The problem at this site was how to cover a broad, greasy surface with polar and charged groups scattered through it. The target, a bacterial STAS/SEC14 domain-containing protein, presented leucines, isoleucines and aromatic rings on its helices and adjoining loops and strands. A binder had to fit these shapes without leaving buried polar groups unpartnered. All structures and outcomes here were computed, so they are plausible predictions that no measurement has confirmed.

Target sequence: MPISIDYDRKENVIYTKAEGVIKLDDIISYFSSAATSDLKKGYRVLADYSDAILELSNEDIYEMARRRKVMLDTDKKISIAVFCKEDLVFGLGRIYEALLDEDKYNVMIFRSQEEARKWLGV

Starting nanobody: QVQLQESGGGLVQPGGSLRLSCAASGYTSSNSADNWVRQAPGEGREWVSGILLRDGNTYYADSVKGRFTIARDNVKNTLYLLMDSLKSDDTAVYYCARVFFLLLGFLFLIYWGQGTQVTVSS

The two are predicted to dock like this:
């Protein structure tokens, strides 16, 4: 599975890793897994996207747009630490930060996994 | 259908200027951005610039800031990259890319154009 989720219940942290070629079904499975996980409020996310490539058709984009209006809701601000090495991913991350609702999300992008973990408190 | 076609590449001397165009059609959303990405021979892909469709805000890699300008004509559905003060380091294939940002887990979907060659040579 090119997108893996590992939820550490003790630390209340979701570890996400995306690697290889990612197709629409992988993204849908990711959202389904996150939505059906028994997540404690105030969970944090550490995301590693250093090796991921997306491969989607035009029809897949329309389907994704319809589905992504369904988002996880929370009373607490969610901290997301993103680890990436590629300049492409890092640059796009700057735009990603601008899209997020600062009232609900606190996002930081790192080139070092150790710094990402330290910032996230794991 | 997302369809992207670049044009306007070519050979230019150092210090020169060039304008790239990208005919960009198909699905967009408030969480999408149109971008320029470049790849020099033997290098990884480097994000150059992006414009967020929600608000028209623009973003630049440090390597091109102050020299390159991204713009989008919403009537013609055309993305532009105005490149000034060109250097040999700017030699690359330039790709137009539409990026859809997927929430939770820092995922994004990239649709690529065909690329246009820019060569800066004395």
């Amino acid at each position: 599975m090119p997108i893996s989720i590992d939820y550490d219940r003790k630390e209340n942290v979701i570890y996400t890793k995306a690697e290889g070629v990612i197709k629409l079904d992988d993204i849908i499975s990711y959202f389904s897994s996150a939505a059906t996980s028994d997540l404690k409020k105030g969970y944090r996310v550490l995301a590693d996207y250093s090796d991921a490539i997306l491969e989607l058709s035009n029809e897949d984009i329309y389907e994704m747009a319809r589905r992504r209006k369904v988002m996880l809701d929370t009373d607490k601000k969610i901290s997301i630490a993103v680890f990436c090495k590629e300049d492409l991913v890092f640059g796009l991350g700057r735009i990603y930060e601008a899209l997020l609702d600062e009232d609900k999300y606190n996002v930081m992008i790192f080139r070092s996994q150790e710094e990402a973990r330290k910032w996230l408190g794991v | 259908q997302v369809q992207l076609q670049e044009s306007g590449g070519g050979l230019v001397q150092p210090g020169g200027s060039l304008r790239l165009s990208c005919a960009a059609s198909g699905y967009t959303s408030s969480n999408s951005a149109d971008n320029w990405v470049r790849q020099a021979p033997g290098e990884g892909r480097e994000w150059v610039s992006g414009i967020l469709l929600r608000d028209g805000n623009t973003y630049y890699a440090d390597s091109v800031k102050g020299r390159f300008t991204i713009a989008r004509d919403n009537v013609k559905n055309t993305l532009y990259l105005l490149m000034d003060s060109l250097k040999s380091d700017d030699t690359a294939v330039y790709y137009c890319a539409r990026v859809f940002f997927l929430l939770l887990g820092f995922l994004f979907l990239i649709y690529w154009g065909q690329g246009t060659q820019v060569t800066v040579s004395s």

Numbering is sequential along each chain rather than by an antibody scheme. The nanobody began with a hydrophobic CDR3, from V99 to Y111, lying against the target, while framework and CDR2 residues covered the target helix bearing L88, L92, I95 and L99. Every substitution was made in the binder, on the best design so far.

## Candidate 1: Y27M and F106M

Y27 in CDR1 rested on target I61, Y62 and A65. F106 in CDR3 sat among target Y49, V82, V89, G93, Y96 and I109. The double variant was predicted to bind about as tightly as the start and was not kept.

M27 lost target A65, while M106 lost V89 and moved its backbone hydrogen bond from Y49 to Y96. Flexible, nonpolar methionine apparently stood in adequately for both rings.

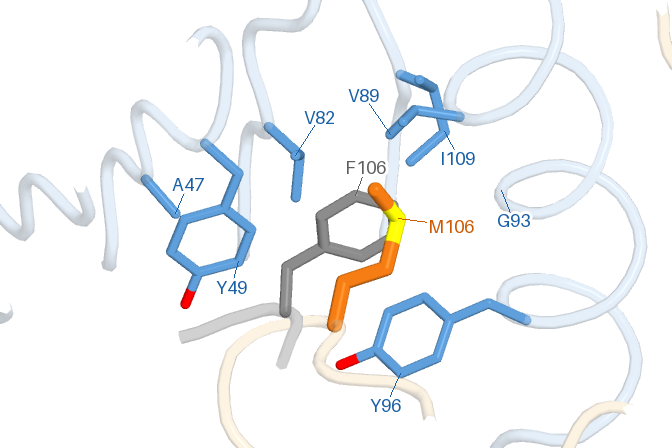
F106M beside target Y49, V82, Y96 and I109, with the old side chain gray, the new one orange and target residues blue. Each close-up shows one of several predicted models, with close polar atoms joined by dashes; the text counts only contacts that most of the models share.

## Candidate 2: F100H and L102F

In CDR3, F100 touched target I61, and L102 lay against I27 and M64. Given F100H and L102F, the model expected essentially unaltered binding, so the start was retained.

H100 still met target I61, whereas F102 kept M64 but lost I27. Neither new ring found another partner, which may be why nothing was gained.

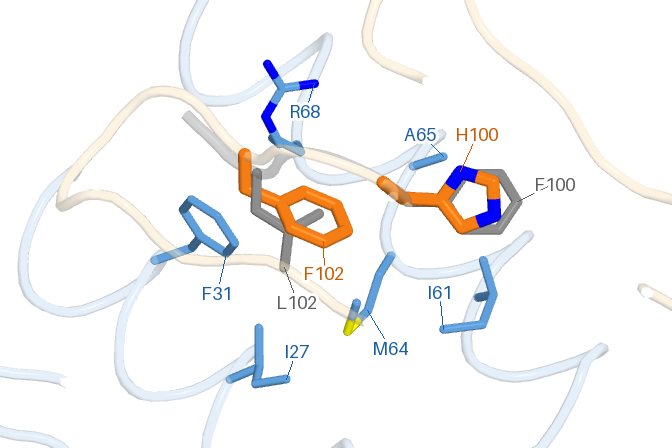
L102F and F100H with target I27, I61, M64 and R68.

## Candidate 3: S29N and F106W

S29 in CDR1 had no steady contact, and F106 occupied the pocket around target Y49 and Y96. According to the model, S29N with F106W likely had little effect on binding, and neither was carried forward.

N29 grazed target I61. W106 kept target Y49 and Y96 but exchanged its other partners for I80 and Y105, suggesting that this version of the loop could settle a larger ring in a different place.

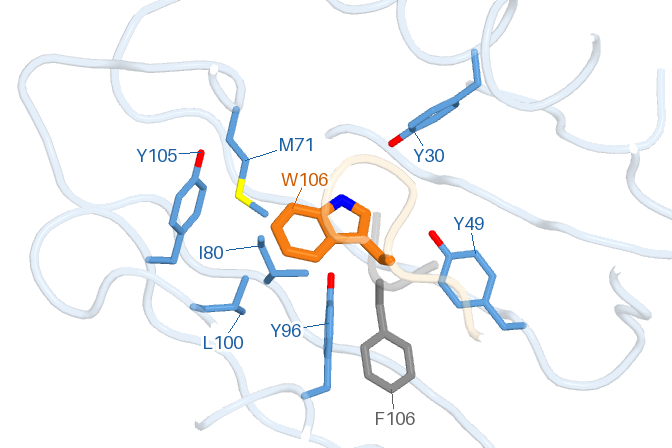
F106W among target Y49, I80, Y96 and Y105.

## Candidate 4: L102M

L102, against target I27 and M64, was this time changed alone. The L102M variant was computed to bind about as well as the start, which stayed in place.

Methionine held target M64 and traded I27 for F31, seemingly an even exchange of hydrophobic surface.

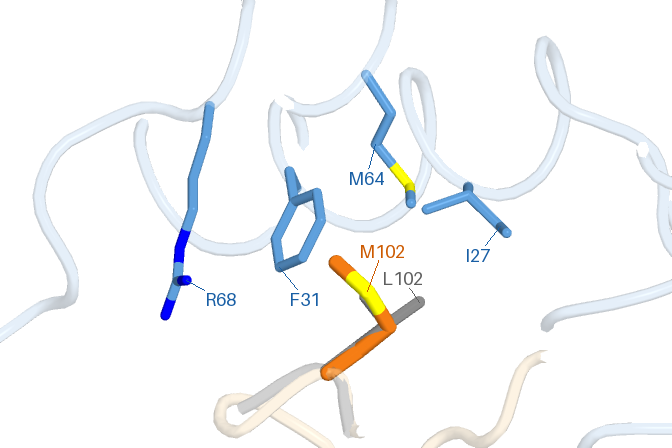
L102M near target I27, F31 and M64.

## Candidate 5: L104Y

L104, midway along CDR3, touched target Y30, F31 and L72. With L104Y, expected binding was much the same, and leucine was retained.

The tyrosine kept target F31 and L72, left Y30, and reached M71 and Y105. There appeared to be room for a ring here, but no particular reward for one.

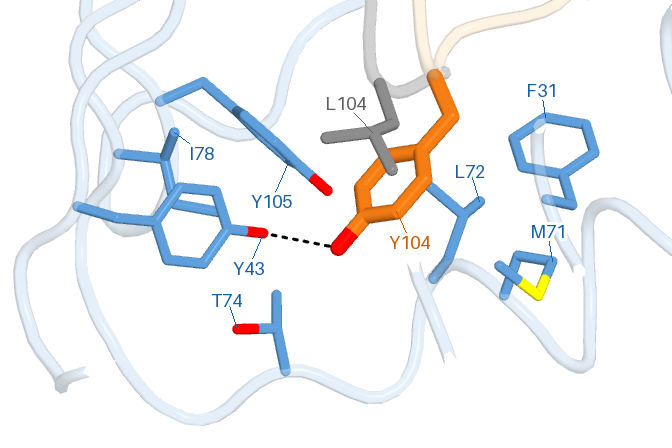
L104Y with target F31, M71, L72 and Y105.

## Candidate 6: Y27M and L103V

Y27M, beside target I61, Y62 and A65, was now paired with a shortening of CDR3 residue L103, which touched target Y96 and L100. The prediction was for no real change in binding, and the pair was set aside.

M27 again lost target A65. V103 contacted target R68, L100 and Y105 and hydrogen-bonded to Y96 through its backbone, perhaps offsetting the lost packing against that ring.

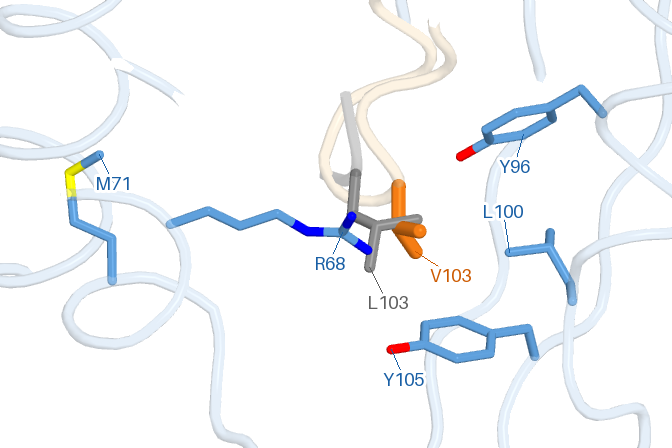
L103V with target R68, Y96, L100 and Y105.

## Candidate 7: L107F

L107 in CDR3 lay against target Y30 and Y49. The L107F variant was predicted to bind far more tightly and became the best design so far.

The phenyl ring kept target Y49 and left Y30 for I22, I27 and L54. It probably filled a hydrophobic recess that leucine was too small to span. Contacts shifted elsewhere too: binder R45 formed a salt bridge with target E55, and the binder's G105 backbone bonded to target Y96. Some of the benefit may therefore have come from reseating the loop.

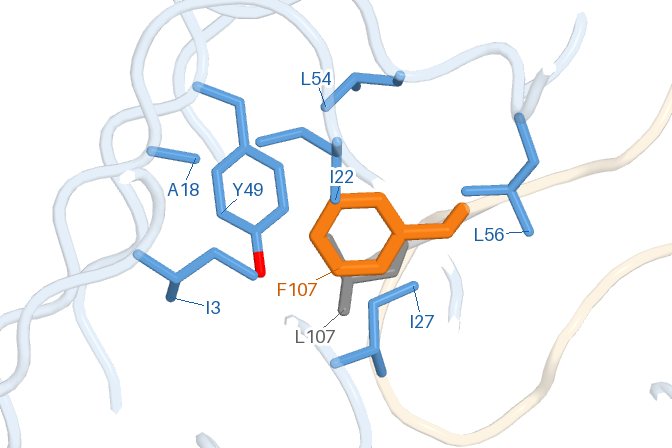
L107F among target I22, I27, Y49 and L54.

## Candidate 8: L104I and F107L

L104 now touched target F31, V70 and M71, while F107 met I22, I27, Y49 and L54. Given L104I and a return to leucine at 107, the model expected greatly diminished binding, and both were dropped.

I104 still contacted target F31 and M71, but L107 fell short of I22 and L54, and the salt bridge to target E55 disappeared. Since candidate 7 had isolated position 107, the missing ring was the likelier cause, though I104 may have contributed.

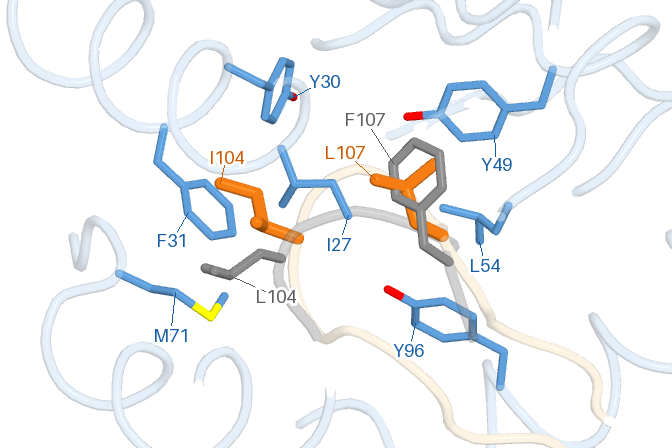
L104I and F107L with target I27, F31, Y49, L54 and M71.

## Candidate 9: L103W and F108K

L103 lay on target Y96 and L99. F108 touched target L54, E55 and L92, pairing its backbone with those of L54 and L56. By the model's account, L103W with F108K likely weakened binding severely, so neither was kept.

The variant could not be placed reliably on the target. A charge replacing a packed ring could have been costly, as could tryptophan's bulk, but the two effects were inseparable.

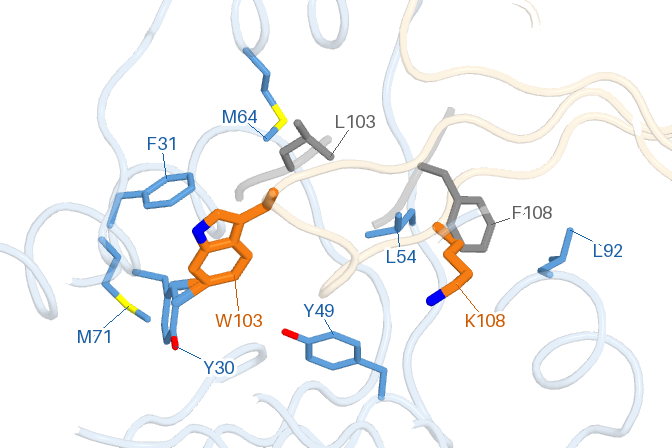
L103W and F108K with target F31, Y49, L54 and L92.

## Candidate 10: G50H and L102Y

G50 in CDR2 just brushed target I95, and L102 contacted I27, M64 and R68. The variant carrying G50H and L102Y was predicted to bind much less tightly and was discarded.

No dependable binding geometry emerged. Histidine may have lacked room where glycine had been, or the tyrosine hydroxyl may have suited its surroundings poorly.

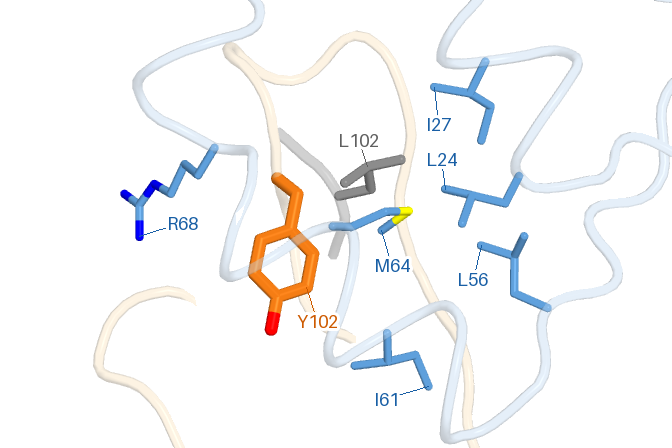
L102Y with target I27, I61, M64 and R68.

## Candidate 11: F106I

F106 was by now surrounded by target Y49, L54, V89, L92, G93, Y96 and I109. Given F106I, expected binding fell sharply, and phenylalanine stayed.

The complex was too uncertain to read contacts from. Short, beta-branched isoleucine plausibly fitted this pocket badly. The longer methionine and tryptophan had been tolerated, although in paired substitutions made before F107 arrived.

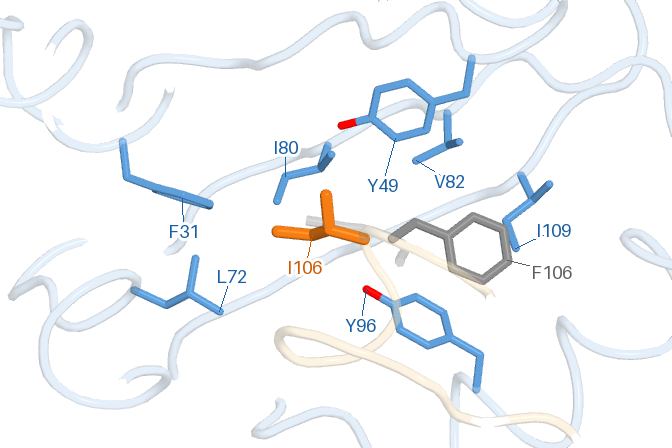
F106I with target Y49, V82, Y96 and I109.

## Candidate 12: V99F

V99, at the base of CDR3, rested on target L92. The model indicated that V99F likely diminished binding greatly, and it was not adopted.

There was no convincing arrangement of the two proteins. Since valine already reached the target helix, a much larger ring may have forced the surfaces apart.

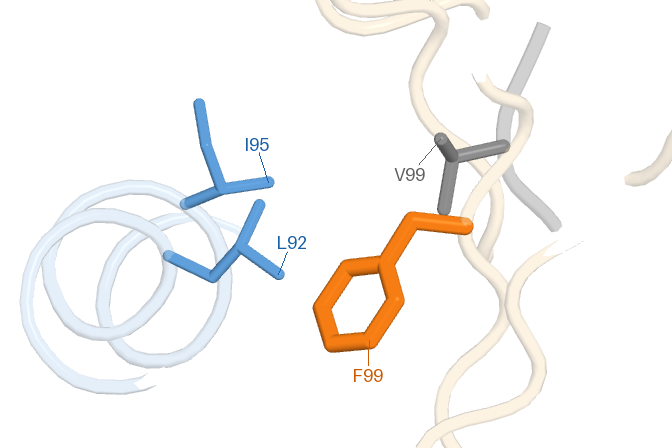
V99F beside target L92 and I95.

## Candidate 13: S29W and F106L

S29 lightly touched target R68, and F106 filled its pocket between Y49, L92 and Y96. The variant with S29W and F106L was computed to bind far more weakly and was left behind.

Its position on the target was unresolved. Together with F106I, this suggested that a short, branched side chain could not replace the ring next to F107, although W29 could have shared the blame.

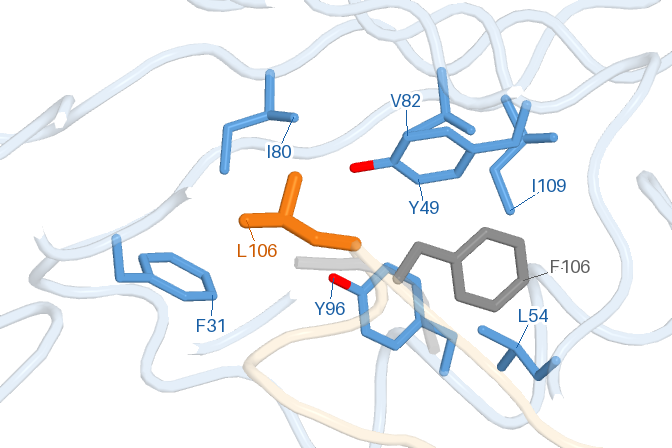
F106L with target Y49, L54, Y96 and I109.

## Candidate 14: N35Y

N35, at the end of CDR1, made glancing contact with target L92 and I95. For N35Y, the model expected much poorer binding, so asparagine remained.

No trustworthy complex was obtained. As with V99F, I suspect there was too little space for a ring against this helix.

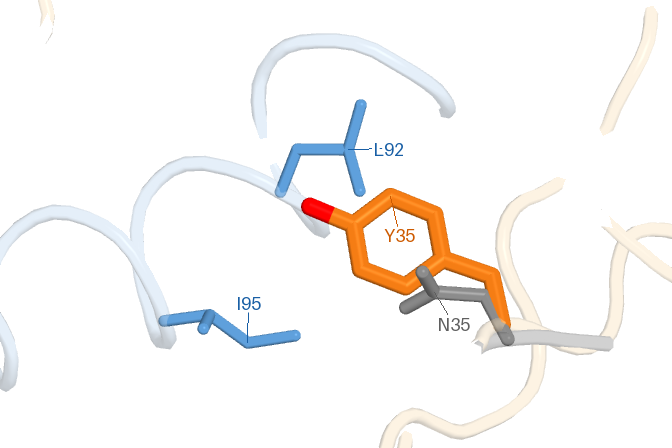
N35Y, laid onto the earlier design's pose, beside target L92 and I95.

## Candidate 15: N31F and G105D

N31 in CDR1 skimmed target R68 and L99, and the backbone of G105 in CDR3 bonded to target Y96. In the prediction, N31F with G105D likely cost a great deal of affinity, and neither was retained.

F31 of the binder found no steady partner. D105 gave up target Y96 to touch and hydrogen-bond with Y30, while binder R45 switched from target E55 to E86. Burying a carboxylate or losing glycine's flexibility might have outweighed the new bond, but neither substitution was tested alone.

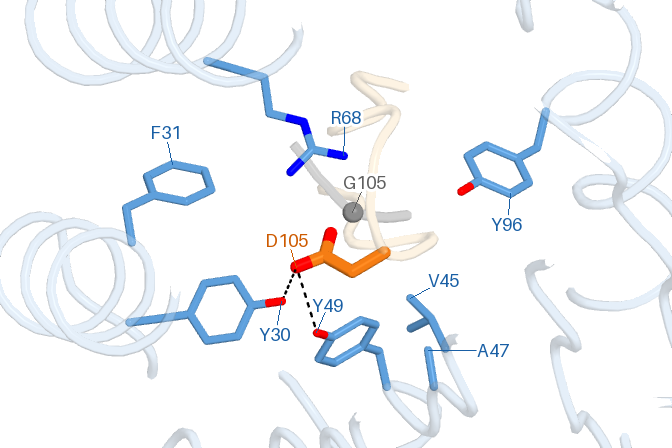
G105D with target Y30, F31, Y49 and Y96.

## Candidate 16: L102M and L109K

L102 contacted target I27, M64 and R68, and L109, late in CDR3, lay against L56, E59, I61 and M64. The variant with L102M and L109K was predicted to bind more tightly and became the best design so far.

M102 kept target I27 and M64. K109 still touched target I61 and formed a salt bridge with E55, replacing binder R45 in that role. Binder I110 and Y111 gained hydrogen bonds to target E55 and N58, respectively. Lysine's nonpolar stem and charged tip seemed suited to this acidic edge. L102M alone had been neutral, pointing toward K109, though that test used the starting design.

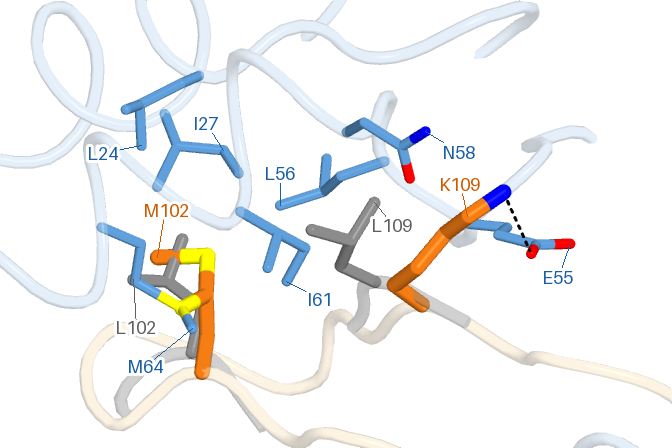
L102M and L109K with target I27, E55, I61 and M64.

## Candidate 17: F108W

F108 still lay against target L54, E55 and L92, with its backbone bonded to L54 and L56. Given F108W, the model expected heavily reduced binding, and the substitution was rejected.

W108 touched target L54, V89 and L92, but the backbone pairing was gone. Accommodating the larger indole probably drew the main chain away from the target loop.

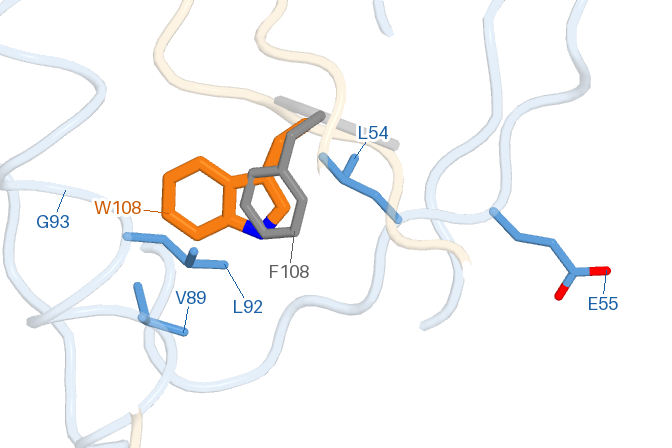
F108W with target L54, E55, V89 and L92.

## Candidate 18: Y59Q and L103Y

Y59 in CDR2 rested on target I95 and A98, while L103 now only grazed Y96 and L100. From what the model said, Y59Q with L103Y likely enhanced binding, and both were kept.

Q59 retained the same partners. Y103 packed against target L99, L100 and Y105, hydrogen-bonded to D103, and bonded through its backbone to Y96. Binder R54 also gained a salt bridge with target D103. A ring with a polar tip plausibly suited this junction of greasy and acidic surface, though its contribution was not separated from that of Q59.

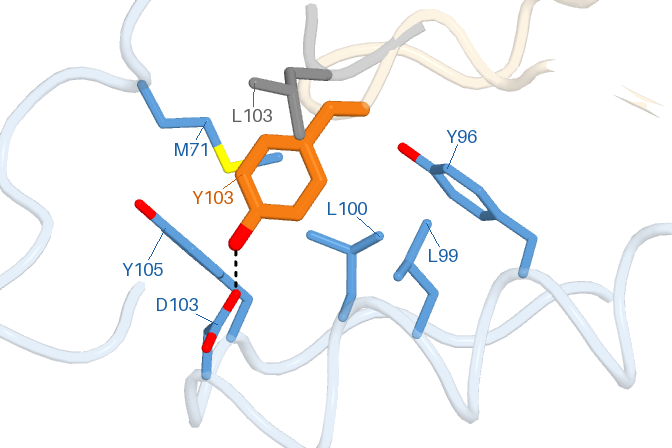
L103Y with target Y96, L99, L100, D103 and Y105.

## The resulting design

Candidate 18 was the best overall, carrying Y59Q, L102M, L103Y, L107F and L109K. It was predicted to bind far better than the start, with a confidently modelled interface.

Final sequence: QVQLQESGGGLVQPGGSLRLSCAASGYTSSNSADNWVRQAPGEGREWVSGILLRDGNTQYADSVKGRFTIARDNVKNTLYLLMDSLKSDDTAVYYCARVFFMYLGFFFKIYWGQGTQVTVSS

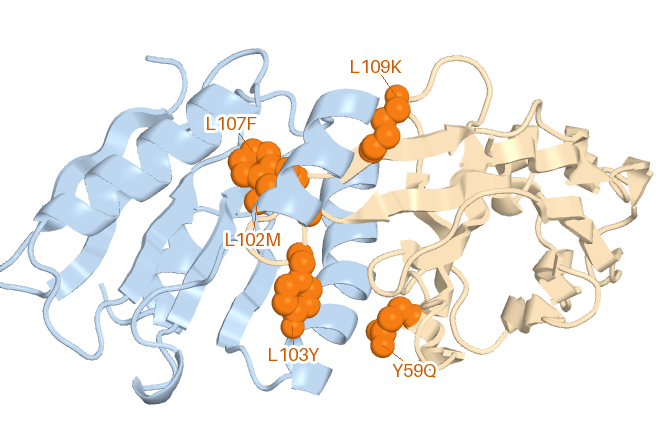
The whole final complex, with the target pale blue, the binder pale orange and side chains that differ from the start as orange spheres.

The predictions favored an interface carried by three consecutive binder phenylalanines: F106 in the pocket by target Y96 and I109, F107 reaching target I22 and L54, and F108 pairing its backbone with target L54 and L56. Around this core they favored side chains combining a nonpolar body with a polar end, namely K109 facing target E55 and Y103 facing target D103, although each arrived with a second substitution. Binder positions 102 and 104 accepted some variety among largely hydrophobic residues.

With F107 present, the predictions argued against short, branched residues at binder position 106, tryptophan at 108, and aromatic rings at 35 or 99, close to the target helix. Less certainly, because the evidence came from pairs, they favored keeping glycine at 50 and 105 and keeping charge out of the hydrophobic core.